Client: How does a nanobody grip a site where aromatic and aliphatic side chains lie among charged ones? My target is a response regulator transcription factor from Enterobacter, possibly just one domain.

Target: MFTFTVCSRVVHPTLLNGFISSLKAFREQNPDWKYELTRHDNAHLTLLDFTAYDTLTDISAAEYESLCRPGEGTALVMLSACQEKLAHQLMRSYRCSLLCVDERLLELRELIKYSMKKQRYISAHFLRLQEQENNITDGMIFTDAEKKVLIGLKSGKTGIELSREMFRSQKTISTHKRKIMFKLGVKNDLQLRKAIQKLQPPL

Starting nanobody: QVQLVESGGGLVQAGGSLRLSCAASGSILSLYPTGWYRQAPGKQRELVAAIISENESVYADSVKGRFTLSRDNAKNTVYLQMNSLKPEDTAVYYCNVFSDDDYWGQGTQVTVSS

Folding the sequences together gives this model.
Amino acid sequence: MFTFTVCSRVVHPTLLNGFISSLKAFREQNPDWKYELTRHDNAHLTLLDFTAYDTLTDISAAEYESLCRPGEGTALVMLSACQEKLAHQLMRSYRCSLLCVDERLLELRELIKYSMKKQRYISAHFLRLQEQENNITDGMIFTDAEKKVLIGLKSGKTGIELSREMFRSQKTISTHKRKIMFKLGVKNDLQLRKAIQKLQPPL
Amino acid sequence: QVQLVESGGGLVQAGGSLRLSCAASGSILSLYPTGWYRQAPGKQRELVAAIISENESVYADSVKGRFTLSRDNAKNTVYLQMNSLKPEDTAVYYCNVFSDDDYWGQGTQVTVSS
């Protein structure tokens, strides 16, 4: 029997209760599915409420740790739709999921699936921001080595070809590729190729 | 091949000051959240302070107002200025860069005597 575990660091009871109500509604429609609230930091999903924050300086040290190291699961940061700058900062530098609390439609099935795989879920409102960002390369900082790998990947070069051209081992090329994937918020080669084709050349 | 080198630790009397430095072999400090952790004997490693975005930092409650982070991107170095030091600040201080692999320095000892 599988149980979805949620650890909440949400202080505002209205937001937590709203999320719990969504879990209850999902359970009613899926009777074999179960969930449990836990205080363990190794839950499938750790909830963080940033809706009252102007900047990241408002977060606590405990929130920073949950954001960076949510254990075997994923951190879910709750934001309002108007917090677009904060959403951009989180998408660029962190691996957390983002939930827009102003949206009526929560894709809870996808949120659960992504959380169990330690994959990022992004609410539709913020996905639109991510698509706009993928069309603007000046909002991402890549090292010189990462830029060369990006250019090669966009032109269809293999890891072997890049290894030769850059005088680096294939292991080194893979390390740069992984860092690029982290910065772009993608998890596999298919997503990477799609993201790269939408980017302006870094140079 | 990221290498993090901490320096600036030592012995200081209560009320004194120290400045810790973390230098990296590359531009990684400007790309990823970077911070300082500390571990006292018999205790868990805890976050002291972190640069969480370009101009934003977070501090543990126990060090707010006394410790200040700063970054020099030209030198690829992050500093922790520690003022009004207390004996309870005694610990090994570690530099951390948050990325997929988490990079840690070797640690530098800070000892605050009464």

Consultant: It has to cover the nonpolar surface while giving the charges partners. The site spans helices and loops, with target L56, Y64 and Y94 offering packing surface and E65, R69 and R95 supplying charge. Every structure and binding outcome here is computed, not measured. Numbering is sequential along each chain, without an antibody scheme.

Client: Binder I28, in CDR1, has no lasting target contact. Does I28->W give better affinity than the starting design?

Consultant: No, predicted affinity is about equal, so the start remains the running best. W28 lies against target K148, E165 and M166, while binder D100 trades its salt bridge to target R95 for a backbone hydrogen bond. Gains and losses may cancel.

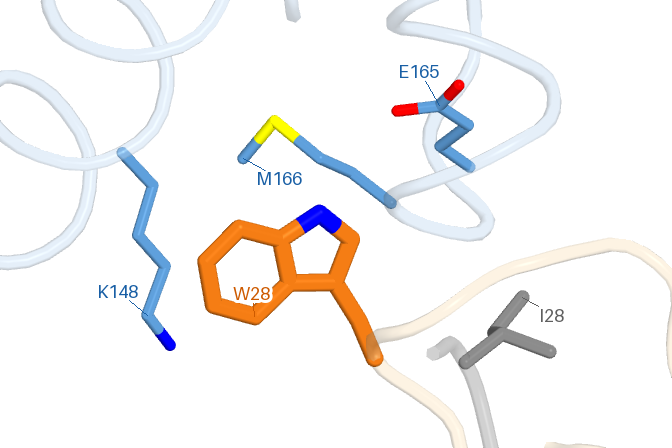
I28->W near target K148, E165 and M166, with the old side chain gray, the new one orange and target residues blue. In every panel, a dashed line is a polar contact in that particular model; only those that persist from model to model count as bonds in the text.

Client: Binder I52, in CDR2, rests on target L56, I59 and Y64, with a backbone hydrogen bond to Y94. Does I52->K strengthen or weaken the complex?

Consultant: It is predicted to weaken it, and no reliable pose emerges. A long, charged side chain probably suits these nonpolar neighbors poorly.

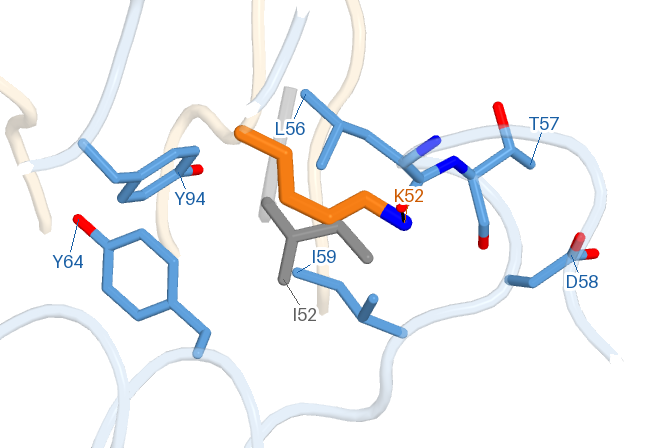
I52->K with target L56, I59, Y64 and Y94.

Client: Binder L31, in CDR1, makes no consistent contact. Is L31->T worth synthesizing for tighter binding?

Consultant: No, it is expected to bind worse. Its placement is uncertain, and the contacts offer no explanation.

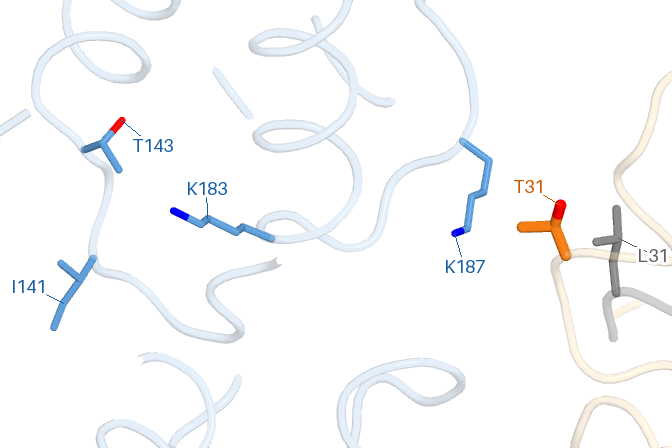
L31->T with target I141, T143, K183 and K187.

Client: Next is I28->W + F98->V. Binder I28 has no settled partner, and F98, in CDR3, lies against target C68, Y94 and R95. Better, worse or tie?

Consultant: Better in the prediction, and it becomes the running best. V98 touches only C68, and W28 has no steady partner. The binder shifts, bringing its I52 against target T57 and taking its L47 off target E65. Since I28->W alone ties, F98->V is the likelier contributor, perhaps by letting the binder settle more comfortably.

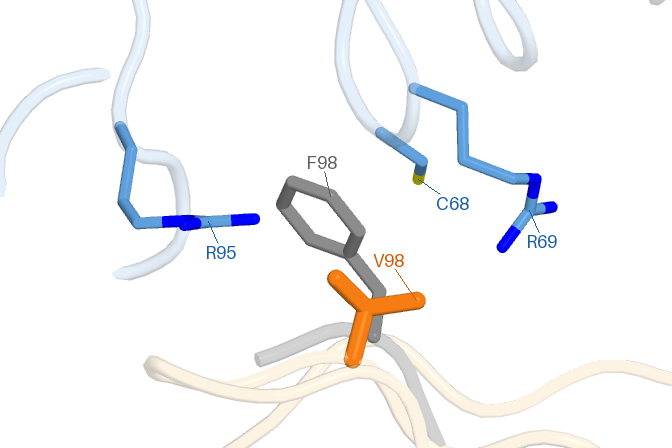
F98->V with target C68, R69 and R95.

Client: Binder A50, in CDR2, sits against target Y64. Does A50->L improve affinity over the running best?

Consultant: No, predicted affinity is far poorer, with no dependable pose. Alanine's methyl already reaches the tyrosine, so leucine probably has too little room.

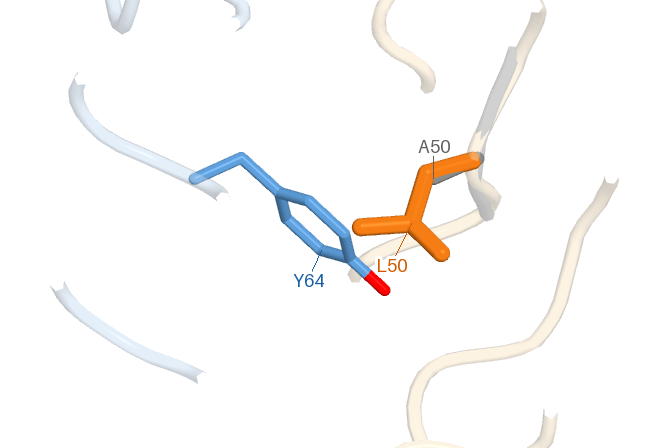
A50->L beside target Y64.

Client: Binder G35, in CDR1, only grazes target Y64. Does G35->A strengthen or weaken the complex?

Consultant: It strengthens the modelled complex and joins the running best. A35 packs against Y64, suggesting that the added methyl fills a small gap. The pose also adjusts: binder L31 gains a backbone hydrogen bond to target S93, and binder V58 meets target T57.

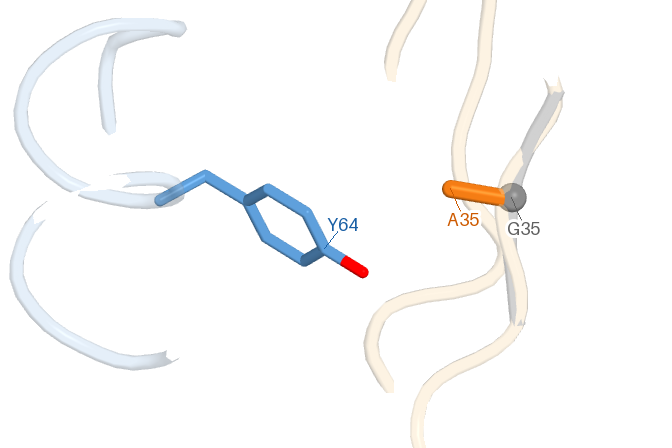
G35->A beside target Y64.

Client: Binder I52 now touches target L56, T57 and Y64, and keeps its backbone bond to Y94. Is I52->F worth making?

Consultant: No, predicted binding is much worse, and the binder finds no convincing position. Phenylalanine is nonpolar too, but its rigid ring is probably too large for the space.

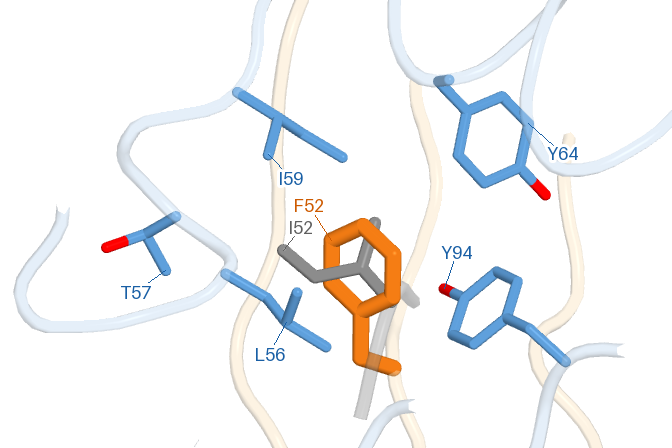
I52->F with target L56, T57, Y64 and Y94.

Client: How would you tag W28->F + N96->Q? Binder W28 has no stable contact, while N96, in CDR3, hydrogen-bonds to target R69.

Consultant: Far worse, as computed, with no trustworthy pose. Glutamine's extra methylene could push the amide out of register with R69, but neither mutation is tested alone, so the cause stays open.

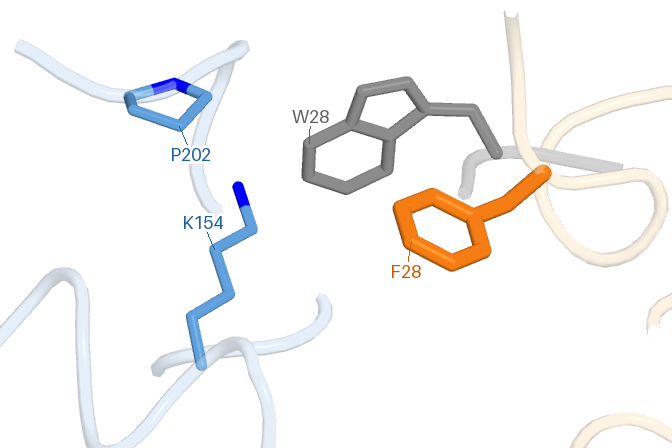
W28->F with target K154 and P202.

Client: Does I52->Y give better affinity? It replaces the binder isoleucine lying against target L56, T57 and Y64.

Consultant: No, the expected affinity is far poorer, and the pose is unresolved. As with phenylalanine, crowding is the likely problem, and a hydroxyl evidently offers no rescue.

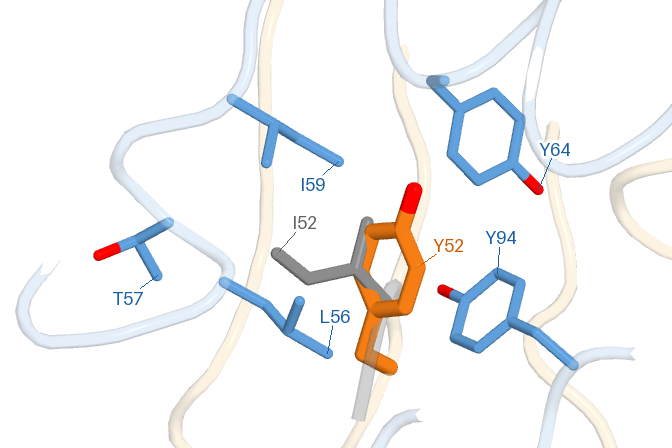
I52->Y with target L56, T57, Y64 and Y94.

Client: Does I52->T, at that same contact with target L56, T57 and Y64, strengthen or weaken the complex?

Consultant: It greatly weakens the predicted complex. T52 retains only L56, losing even the backbone bond to Y94. The binder moves, and its S53 and E54 reach target S93 and Q89, but its L31 and Y37 lose their hydrogen bonds to target S93 and R69. Threonine is branched like isoleucine, yet its hydroxyl may be costly to bury here.

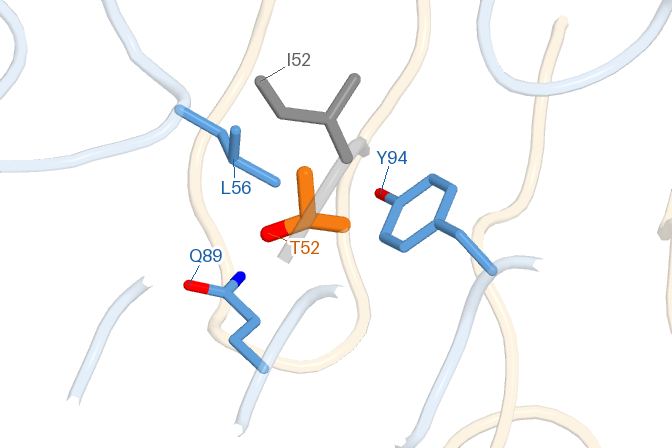
I52->T with target L56, Q89 and Y94.

Client: Binder D102, in CDR3, lies against target R69 and forms a salt bridge with it. Is D102->Q worth synthesizing?

Consultant: No, it is predicted to bind far worse and has no well-defined pose. A neutral amide can hydrogen-bond but cannot balance arginine's charge, so the salt bridge probably matters.

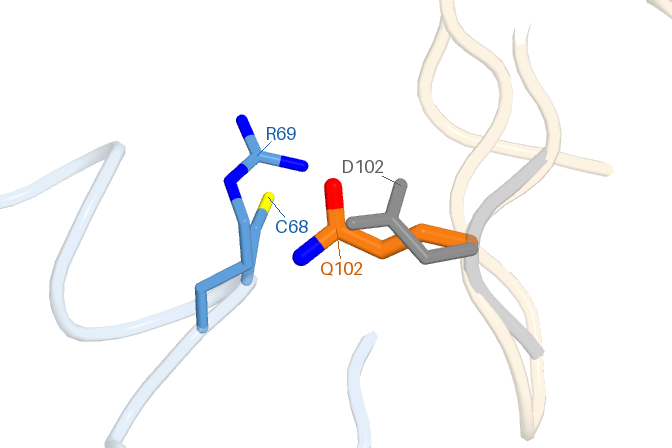
D102->Q with target C68 and R69.

Client: Binder L31 bonds through its backbone to target S93, and binder D100, in CDR3, forms a salt bridge with target R95. Is L31->I + D100->R better, worse or a tie?

Consultant: Worse, by prediction. The pose shifts, and neither new residue holds a contact. Arginine could repel R95, and isoleucine's branching could disturb the CDR1 backbone, but their effects cannot be separated.

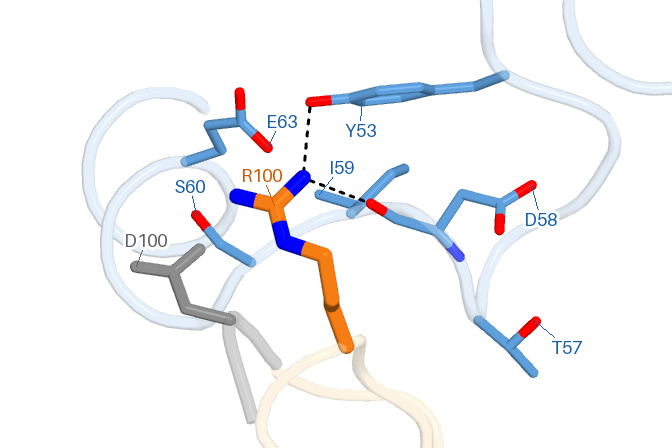
D100->R with target Y53, D58 and E63.

Client: Binder E56, in CDR2, rests against target T57. Does E56->F raise affinity?

Consultant: No, modelled affinity is poorer. F56 still touches T57, and binder V58 gains target S60 and A61. However, binder Y37 loses its packing and hydrogen bond with target E65, and binder L31 loses its bond to target S93. The ring seems to gain little locally while unsettling polar contacts elsewhere.

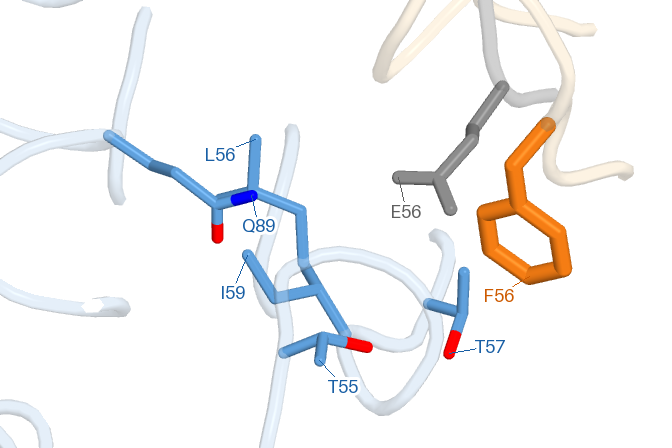
E56->F with target T55, L56 and T57.

Client: Does I52->W + D102->Q strengthen or weaken the complex? Binder I52 contacts target L56, T57, Y64 and Y94, and binder D102 pairs with target R69.

Consultant: It weakens it sharply in the prediction, leaving no credible pose. D102->Q does that alone, so tryptophan's share is unknown, though the other aromatics at this position suggest a poor fit.

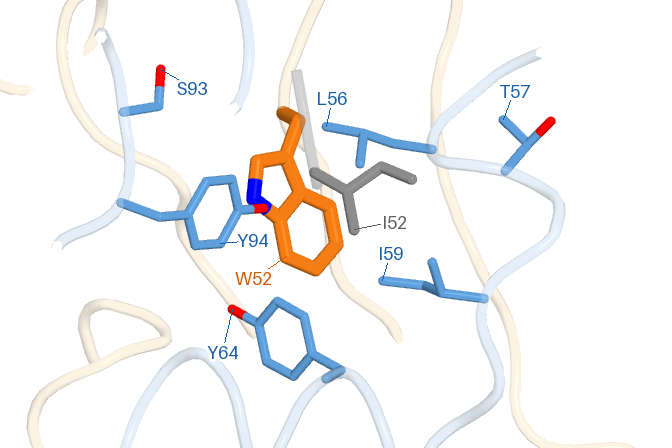
I52->W with target L56, Y64 and Y94.

Client: Binder A50 touches target Y64, and binder V98 touches target C68. Is A50->I + V98->F worth making?

Consultant: No, expected binding is far worse, with the placement in doubt. Both mutations add bulk where smaller residues have fared better, so crowding is plausible, but neither can be singled out.

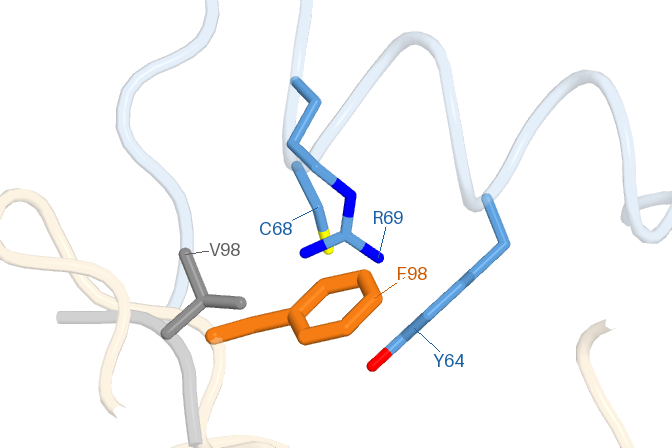
V98->F with target Y64, C68 and R69.

Client: Binder V58, in CDR2, leans on target T57. What tag does V58->Y get?

Consultant: Far worse, as modelled, and no firm pose appears. Tyrosine may be too large to lie along this stretch of the target.

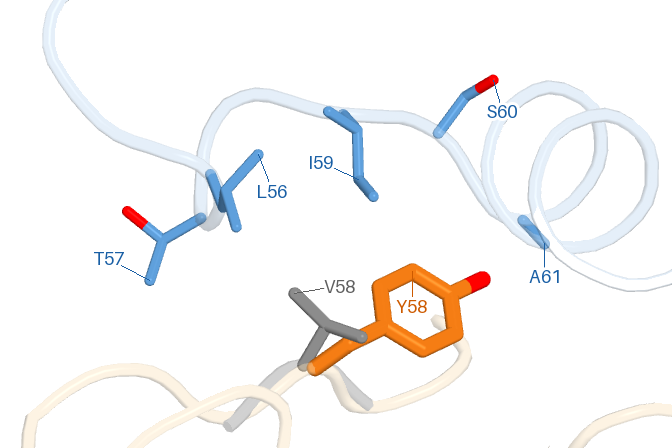
V58->Y with target T57, I59, S60 and A61.

Client: Binder I52 packs against target L56, T57 and Y64, with its backbone bonded to Y94. Does I52->V give better affinity than the running best?

Consultant: Yes, predicted affinity is far better, and it becomes the running best. V52 gives up T57 but keeps L56, Y64 and the bond to Y94, while binder E56 gains target T55. Losing one carbon probably eases a tight fit. Valine and threonine are nearly the same shape, so their opposite outcomes suggest that this spot must also stay nonpolar.

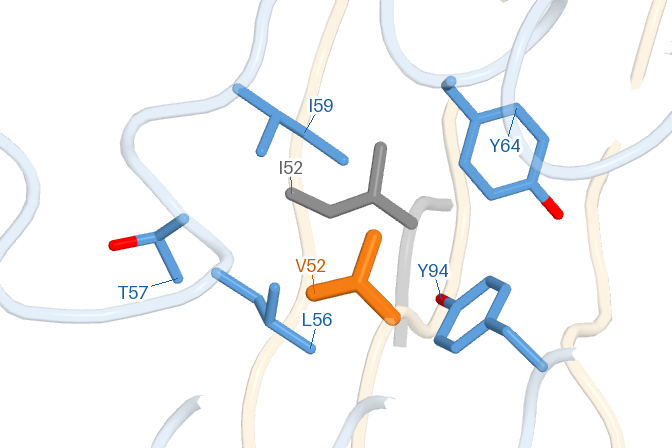
I52->V with target L56, T57, Y64 and Y94.

Client: Which design is best overall?

Consultant: That last variant, carrying I28->W + G35->A + I52->V + F98->V. It is predicted to bind far better than the start, and its modelled interface is confident.

Final nanobody: QVQLVESGGGLVQAGGSLRLSCAASGSWLSLYPTAWYRQAPGKQRELVAAIVSENESVYADSVKGRFTLSRDNAKNTVYLQMNSLKPEDTAVYYCNVVSDDDYWGQGTQVTVSS

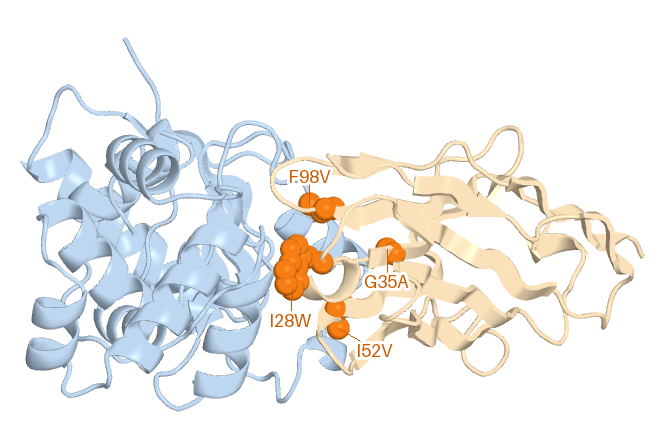
The whole final complex, with the target pale blue, the binder pale orange and side chains that differ from the start as orange spheres.

Client: So what does this target want from a binder?

Consultant: The predictions favor a compact, nonpolar surface around target Y64, formed by binder P33, A35, L47, A50 and V52. Alanine suits positions 35 and 50. Valine suits 52, where the backbone also bonds to target Y94. It appears to suit 58 and 98 as well, against target T57 and C68. Binder W28 is carried along without evidence of a benefit of its own.

Around that core, the predictions favor matched polar partners. Binder D102 forms a salt bridge with target R69, which also hydrogen-bonds to binder N96 and Y37 and packs against binder W104. Binder Y37 bonds to target E65 too, binder D100 pairs with target R95, and the backbone of binder L31 reaches target S93. Of these, the acid at 102 has the most direct support.

The predictions argue against extra bulk at binder positions 50, 52 and 58, a polar or charged side chain at 52, phenylalanine at 56, threonine at 31, and removing the charge at 102.